Researcher: The target is a DsrE family protein from Candidatus Lambdaproteobacteria: MKLGILVVNGDQKNHLEGLARAALERGWSVKVFLNDDGVRLLEDPLLPELAQAGAGISFCETSARSLKIALEKVPRSLKRGTQLQHAMLHQFSDQIVVL

The starting nanobody, numbered sequentially, is: DVQLVESGGGLVQAGGSLRVSCAASGRTSDTAIYGWFRQAPGKEREFVAAIVVSNGQPYYADSVKGRFTISRDSAKNTVYLQMNSLKPEDTAVYYCAAYLKDPDFFSDGDDDNAYWGQGTQVTVSS

Computed backbone of the complex, before any changes:
């Protein structure tokens, strides 16, 4: 199973963690894309922890700059992306959950 | 083995329009996404637009949204980028890309399982 998690609401940390960890435990492929308000989670240690646990994590750089996230402080395990990665999430996931 | 050939570049005045084309040939049946990128002198290559082959859904960089339109003619295996309201900042070499299956589609580069054209120059004079 290839699970895509699109995060557009930065207040969804607990749902993101629960869903991603449960899916990883089942051996599923987990890809996370942070867009719009969801990029507020870039400052949360949950994201590099999920990446270390095996999730592929990318975020919209334009959204992050608009919210003035200090990109130099974002761990390199969280990949800078664009709307191309948004398109890839939809195209290559078997199921998408929007948070 | 997908070959991509861009065309339609040229010199245009600010406020003008231009359409660039990307002709795809070879094993095009496995292509999932076509994209346009651009690179201005002294700058990194940047994403412009993408189109999903299966449903035609377009995606745009914020800097071009509302001015550029990506489209595809499946009968000709050709992808278009219609560029309206051009600005000098749009001056760049425009590259077409084709993305096949990519199990790790969030890799650090965008070149895994991607094929690239040679580019077409677009110059917008002020």
């Amino acid at each position: 199973m290839k699970l895509g998690i699109l995060v557009v609401n930065g207040d969804q940390k607990n749902h993101l963690e629960g869903l991603a960890r449960a899916a990883l435990e089942r051996g599923w492929s987990v890809k996370v894309f942070l867009n719009d308000d969801g990029v507020r989670l870039l400052e949360d240690p949950l994201l590099p922890e999920l990446a270390q646990a095996g999730a592929g994590i990318s975020f919209c750089e334009t959204s992050a700059r608009s919210l003035k996230i200090a990109l130099e402080k974002v761990p390199r395990s969280l990949k800078r992306g664009t709307q191309l990665q948004h398109a890839m999430l939809h195209q290559f996931s078997d199921q998408i959950v929007v948070l | 083995d997908v070959q991509l050939v861009e065309s339609g570049g040229g010199l245009v005045q600010a406020g003008g329009s231009l359409r660039v084309s990307c002709a795809a040939s070879g094993r095009t049946s496995d292509t999932a996404i076509y994209g346009w990128f651009r690179q201005a002198p002294g700058k990194e290559r940047e994403f412009v637009a993408a189109i999903v082959v299966s449903n035609g859904q377009p995606y745009y960089a914020d800097s071009v949204k509302g001015r550029f339109t990506i489209s595809r003619d499946s009968a000709k295996n050709t992808v278009y980028l219609q560029m309206n309201s051009l600005k000098p900042e749009d001056t760049a070499v425009y590259y077409c890309a084709a993305y096949l299956k990519d199990p790790d589609f969030f890799s650090d580069g965008d070149d895994d399982n991607a094929y690239w054209g040679q580019g077409t120059q677009v110059t917008v004079s002020s």

Modeller: Every structure and binding effect discussed here is a computational prediction, not a measurement.

Researcher: Binder Y59 in CDR2 rests on target H86 and A87, and Y99 in CDR3 on target L84 and M88. Do Y59G and Y99F make the association less stable?

Modeller: Yes, it is predicted to become much less stable, with no reliable pose. Glycine removes a whole ring and phenylalanine only a hydroxyl, so I suspect Y59G, though neither is tested alone.

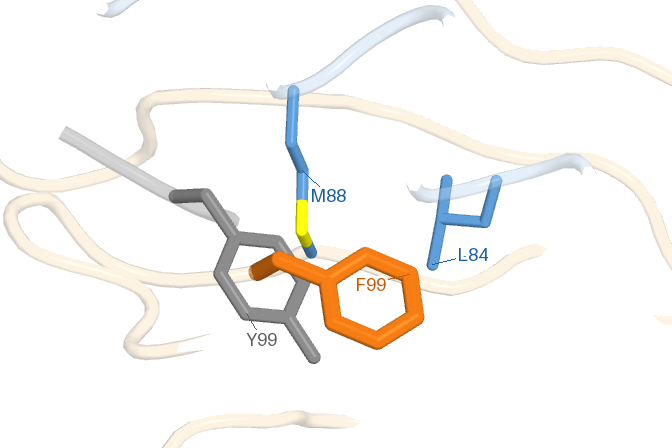
Y99F near target L84 and M88, with old side chains gray, new ones orange and target residues blue. Here and below, any dashes link polar atoms that lie close in one sampled model; the description keeps to bonds found in a majority of the models.

Researcher: Binder A50 in CDR2 grazes target L84, and K101 in CDR3 grazes target F92. Your verdict on A50L with K101P: tighter, looser or the same?

Modeller: Much looser in the prediction, and the binder's placement is uncertain. Leucine may crowd the interface, or proline may distort the loop.

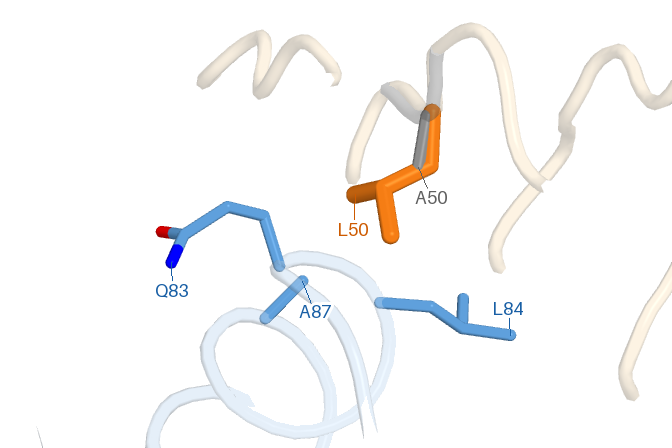
A50L near target Q83, L84 and A87.

Researcher: Take V52N in CDR2 with P103N, F106W and G109Y in CDR3. V52 brushes target A87 and Q91, P103 brushes target K31, F106 lies against target K31, G56, S58, Q85 and L89, and G109 has no lasting contact. Do they strengthen, weaken or preserve binding?

Modeller: They strengthen it, by this estimate, and this becomes the current lead. N52 meets target Q91, N103 target F92 and Y109 target K79. W106 spreads over target K2, S29, V30, K31, L89, F92 and S93, hydrogen-bonding to the F92 backbone. The added aromatic surface probably helps, but the four changes share the credit.

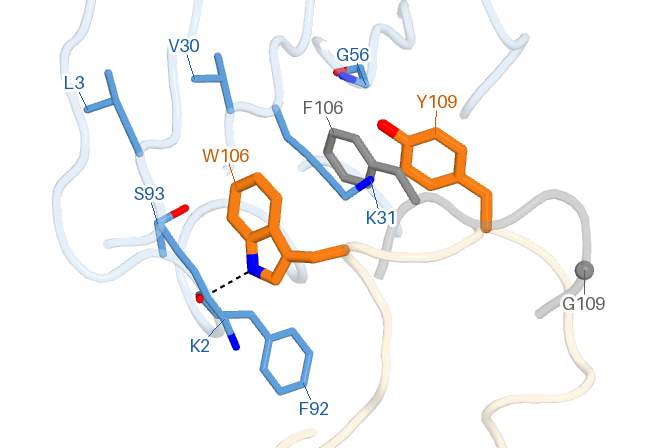
F106W and G109Y with target K2, K31, G56, F92 and S93.

Researcher: Neither N113 nor A114 in CDR3 holds a steady target contact. Do N113I and A114D favour or disfavour binding?

Modeller: They strongly favour predicted binding, and both are carried forward. I113 settles on target L84, a good hydrophobic match, while D114 stays uninvolved. The pose shifts: binder D108 hydrogen-bonds to the target R80 backbone, and Y109 to target E61. These gains seem to outweigh lost packing, including binder Y99 on target L84.

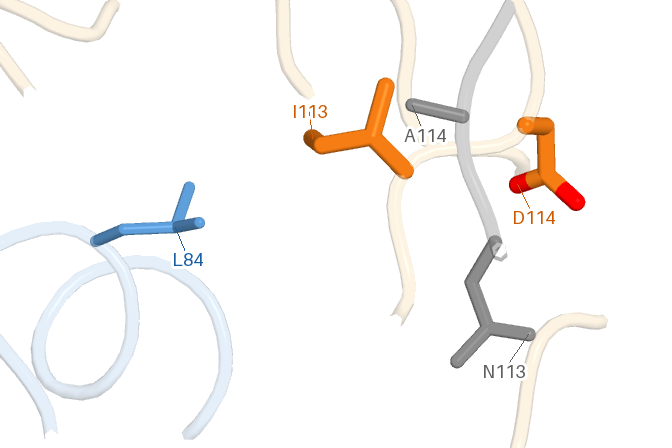
N113I and A114D near target L84.

Researcher: Binder Y59 still covers target H86 and A87, and D104 in CDR3 just reaches target K31. Do Y59K and D104W destabilise the complex?

Modeller: Yes, greatly, in the model, which finds no dependable arrangement. Lysine lacks tyrosine's flat face, and tryptophan replaces a negative charge near a target lysine with bulk. Either could be responsible.

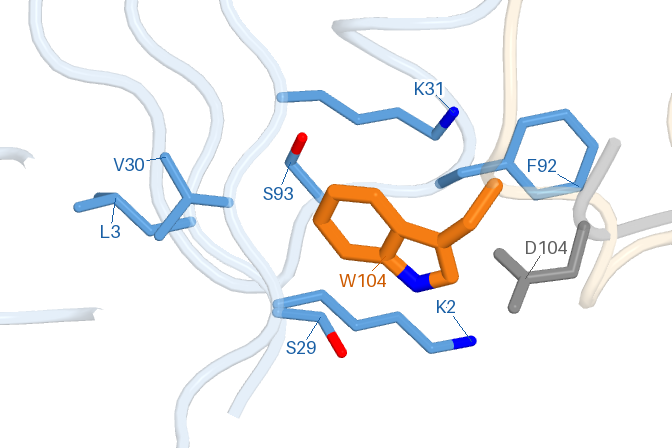
D104W near target K2, K31 and F92.

Researcher: Binder N52 lightly touches target A87, H90 and Q91. Y109 lies against target E61 and R80, hydrogen-bonding to E61 and, through its backbone, to R80 and Q85. Are N52S and Y109W tighter, looser or the same?

Modeller: Far looser, as modelled. S52 makes only faint contact. The pose shifts, with W109 against target K31, G56, I57, S58 and K79 and the former hydrogen bonds gone. Tryptophan apparently cannot reproduce tyrosine's fit.

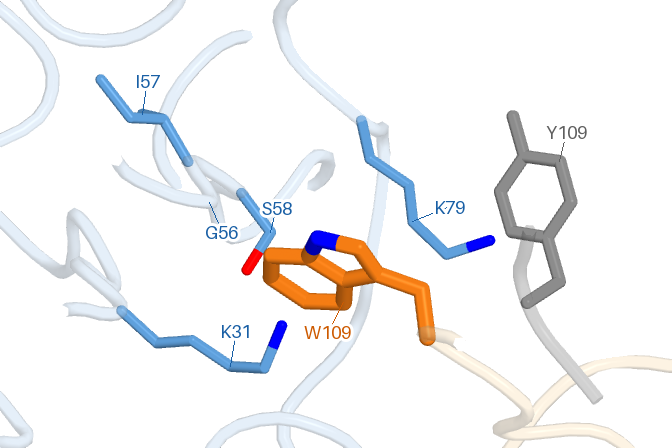
Y109W with target K31, G56, I57, S58 and K79.

Researcher: Binder A32 in CDR1 contacts target Q91, Y99 target M88, and I113 target L84. W106 now spans target K31, G56 to S58, Q85, M88 and L89. What is your estimate for A32G, Y99R, W106Y and I113F?

Modeller: They weaken binding sharply, by this estimate, leaving no trustworthy pose. Arginine brings charge to a greasy patch, and two other packing residues change shape, so there are several suspects.

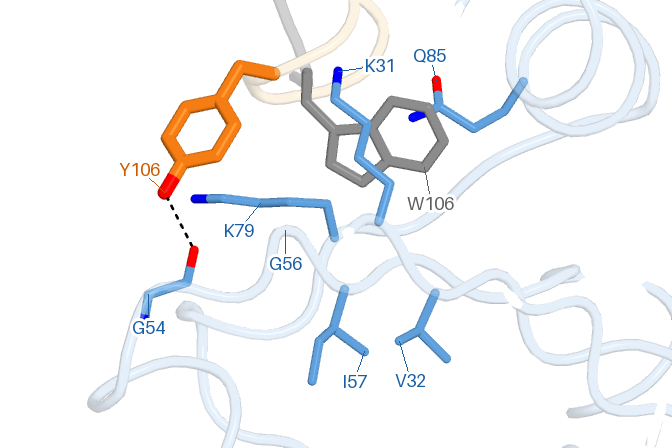
W106Y near target K31, G56, I57 and Q85.

Researcher: With binder A32 on target Q91 and Y99 on target M88, comment on A32G with Y99L.

Modeller: The pair favours predicted binding and joins the current lead. G32 hardly meets target Q91, but L99 packs against target M88 and F92. Binder I33 gains target Q91 and F92, and N52 hydrogen-bonds to the target A87 backbone, though W106 loses target S58. The smaller side chains may let their neighbours settle closer to the helix.

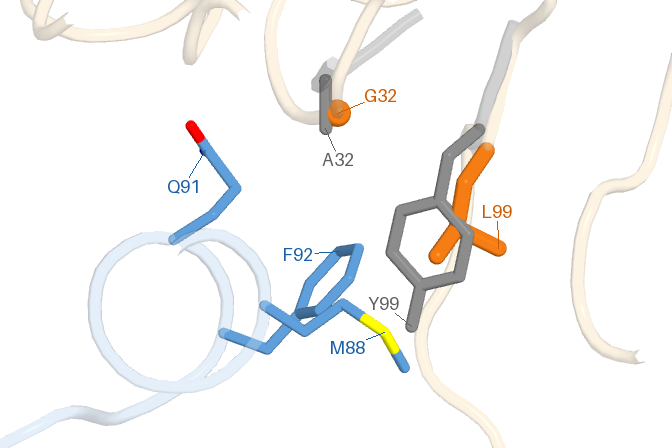
Y99L and A32G with target M88, Q91 and F92.

Researcher: In CDR3, D110 skims target L84 and I113 rests on it. Do D110I and I113F make the association less stable?

Modeller: Yes, far less stable by prediction, and no clear pose emerges. More hydrophobic bulk beside a leucine sounds suitable, but the ring may not fit, or the loop may need its aspartate.

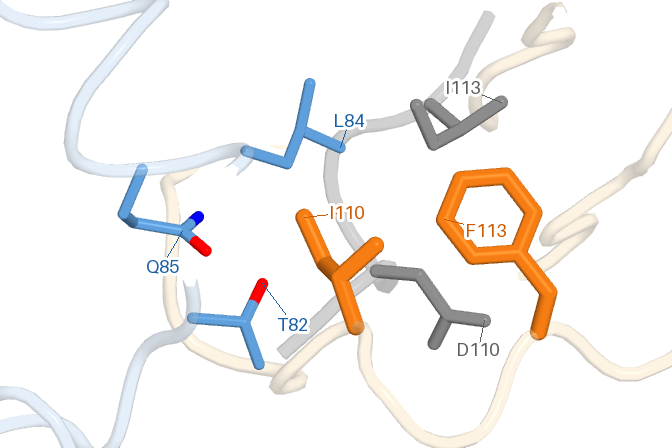
D110I and I113F near target T82, L84 and Q85.

Researcher: In CDR3, D102 forms a salt bridge with target K2 and touches target F92, while D108 hydrogen-bonds to the target R80 backbone. Your verdict on D102Y with D108Y?

Modeller: Much looser, the model says, and it cannot place the binder with confidence. Two negative charges disappear near target lysines and an arginine, and tyrosine probably cannot stand in for such short polar anchors.

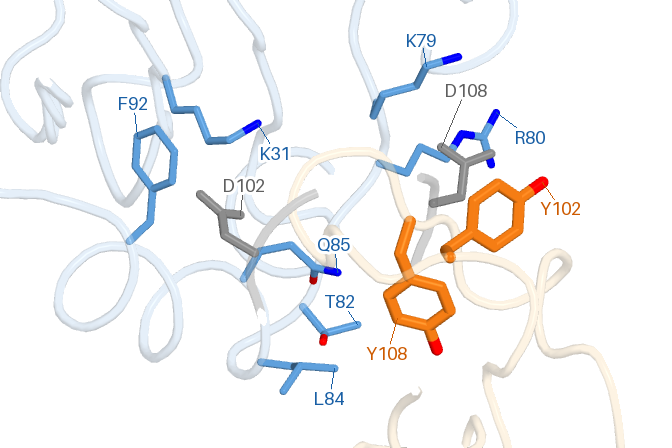
D108Y and D102Y near target K31, K79, R80 and F92.

Researcher: Binder G32 grazes target Q91, I33 covers target A87, M88, Q91 and F92, S54 in CDR2 hydrogen-bonds to target Q91, and D110 grazes target L84. Do G32R, I33L, S54N and D110N strengthen, weaken or preserve binding?

Modeller: They weaken it considerably, by this estimate. R32 reaches target Q91 and N110 still grazes L84, but L33 loses target F92 and N54 loses the hydrogen bond. Those losses may matter, although packing is gained elsewhere and the contacts don't fully explain the drop.

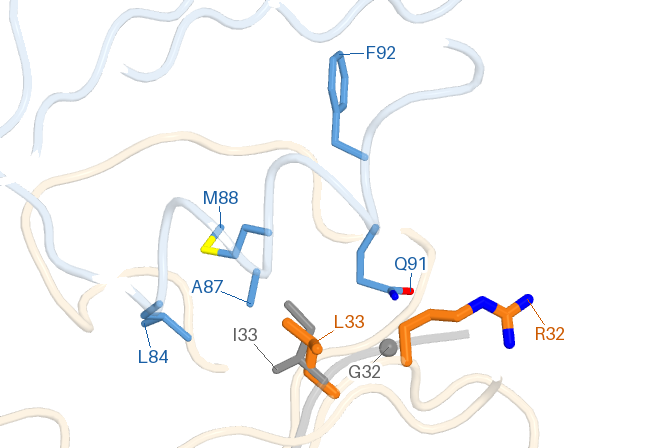
I33L and G32R with target A87, M88, Q91 and F92.

Researcher: Binder T31 in CDR1 brushes target Q91, and W106 lies on target K31, Q85, M88 and L89. Y109 holds target E61, R80 and Q85, and I113 target L84. Do T31V, W106F, Y109V and I113F favour binding?

Modeller: They heavily disfavour it in the prediction, with no convincing pose. Positions 106 and 109 both shrink, plausibly costing packing and the hydroxyl bond. I113F also recurs, though never alone.

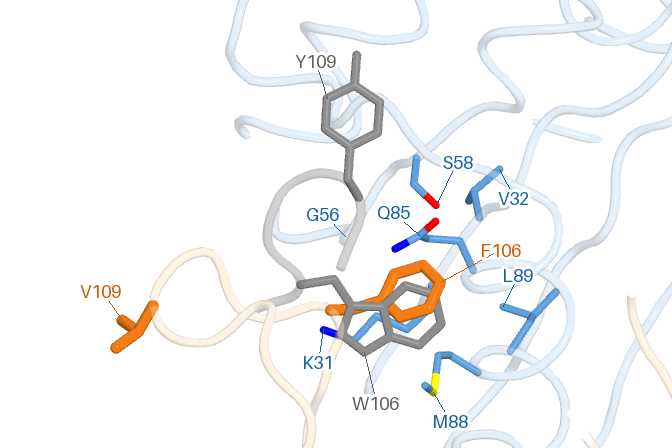
W106F and Y109V near target K31, Q85, M88 and L89.

Researcher: Binder S54 bonds to target Q91, Y59 covers target H86, A87 and H90, K101 skims target F92, and D102 pairs with target K2. Do S54G, Y59N, K101G and D102S destabilise the association?

Modeller: Yes, the computed loss is large and the pose unresolved. A hydroxyl, a ring and a salt-bridging charge go at once, and two glycines may make the loops floppier.

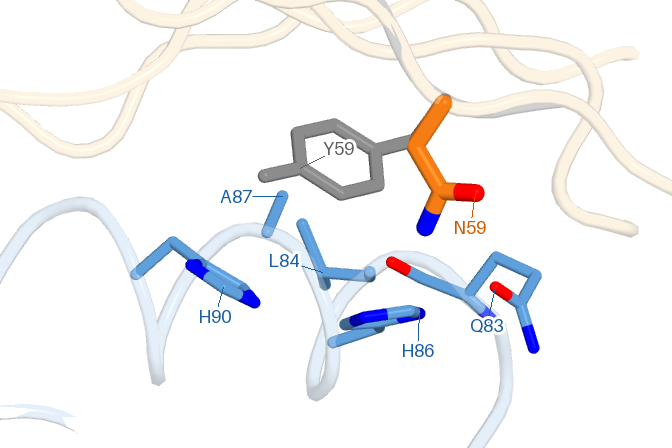
Y59N near target H86, A87 and H90.

Researcher: Binder G32 scarcely meets target Q91, while Y109 bonds to target E61, R80 and Q85. Tighter, looser or the same with G32L and Y109F?

Modeller: Predicted to be much looser. L32 gains target Q91 and F92, but the pose shifts, F109 moves to target K31 and G56 to S58, and binder D102 loses its salt bridge. Phenylalanine lacks the hydroxyl that suits target E61, which may explain the move, though leucine could also push the binder aside.

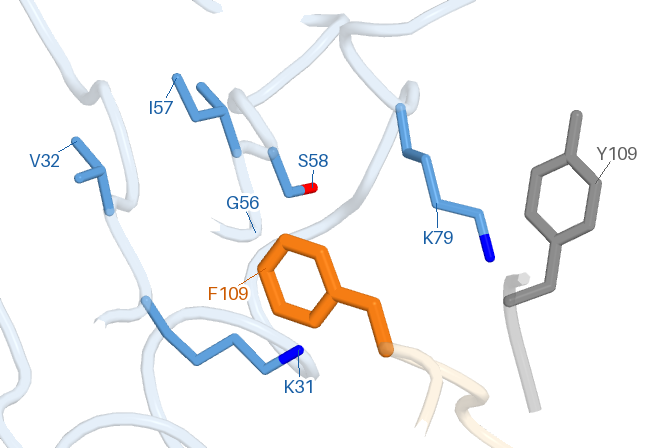
Y109F with target K31, G56, I57 and S58.

Researcher: Binder N52 contacts target A87 and Q91, hydrogen-bonding to the A87 backbone, and D102 engages target K2 and F92. Your estimate for N52F with D102S?

Modeller: Binding weakens greatly, by this estimate. F52 covers target A87, M88, Q91 and F92 without the hydrogen bond, and S102 loses contact. The shifted pose costs binder I33 some packing and brings binder E44 near the like-charged target E61. Extra hydrophobic contact seems a poor trade for those polar anchors.

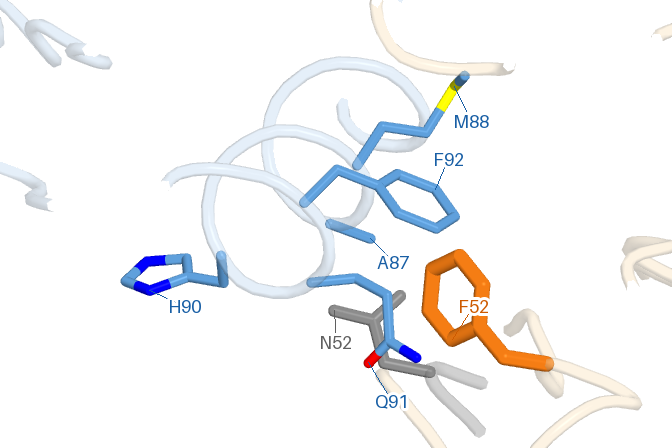
N52F with target A87, M88, H90, Q91 and F92.

Researcher: Binder Y59 lies on target H86, A87 and H90, and W106 on target K31, Q85, M88 and L89. Comment on Y59I with W106S.

Modeller: The pair strongly disfavours predicted binding, and no credible pose remains. Two broad rings are removed, and neither a branched chain nor a small serine is likely to cover the same surface.

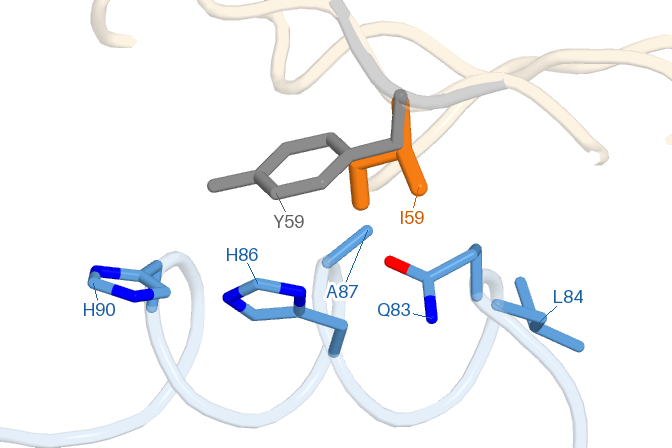
Y59I near target H86, A87 and H90.

Researcher: Binder G32 brushes target Q91, S54 bonds to it, L99 rests on target M88 and F92, and Y109 holds target E61, R80 and Q85. Do G32A, S54Y, L99M and Y109K make the association less stable?

Modeller: Yes, much less stable, as computed. A32 and Y54 press on target Q91, but the serine's hydrogen bond is gone, and binder N52 loses its contacts. M99 keeps only target M88. K109 finds no steady partner despite its charge, suggesting that target E61 needs more than a nearby cation.

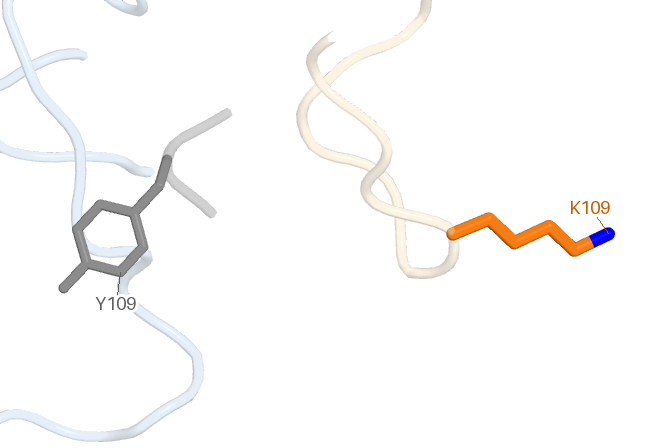
Y109K, with no target residue close enough to be drawn.

Researcher: Which design is best overall?

Modeller: The one carrying A32G, V52N, Y99L, P103N, F106W, G109Y, N113I and A114D. Its predicted binding is far better than the start's, with a confidently modelled interface: DVQLVESGGGLVQAGGSLRVSCAASGRTSDTGIYGWFRQAPGKEREFVAAINVSNGQPYYADSVKGRFTISRDSAKNTVYLQMNSLKPEDTAVYYCAALLKDNDFWSDYDDDIDYWGQGTQVTVSS

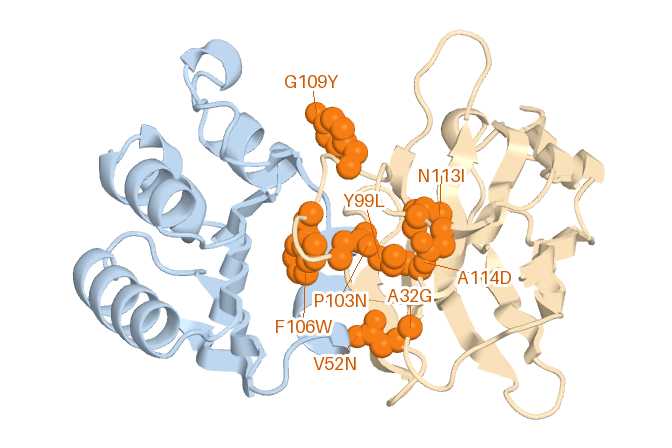
The whole final complex, with the target pale blue, the binder pale orange and changed side chains as orange spheres.

Researcher: What does this target want from a binder?

Modeller: The predictions favour close hydrophobic packing along the target helix from Q83 to F92. Binder I33 and L99 cover target M88 and F92, framework F47 and I113 meet target L84, Y59 lies over target H86, A87 and H90, and W106 spans target K31, Q85, M88 and L89.

Around that core they favour precise polar partners: binder N52 for the target A87 backbone, S54 for target Q91, D102 for target K2, D108 for the target R80 backbone, and Y109 for target E61 and R80.

They argue against replacing the rings at binder positions 59, 106 and 109, removing those polar anchors, enlarging G32 or putting phenylalanine at 113. Every candidate combines changes, so each single-position preference remains an inference.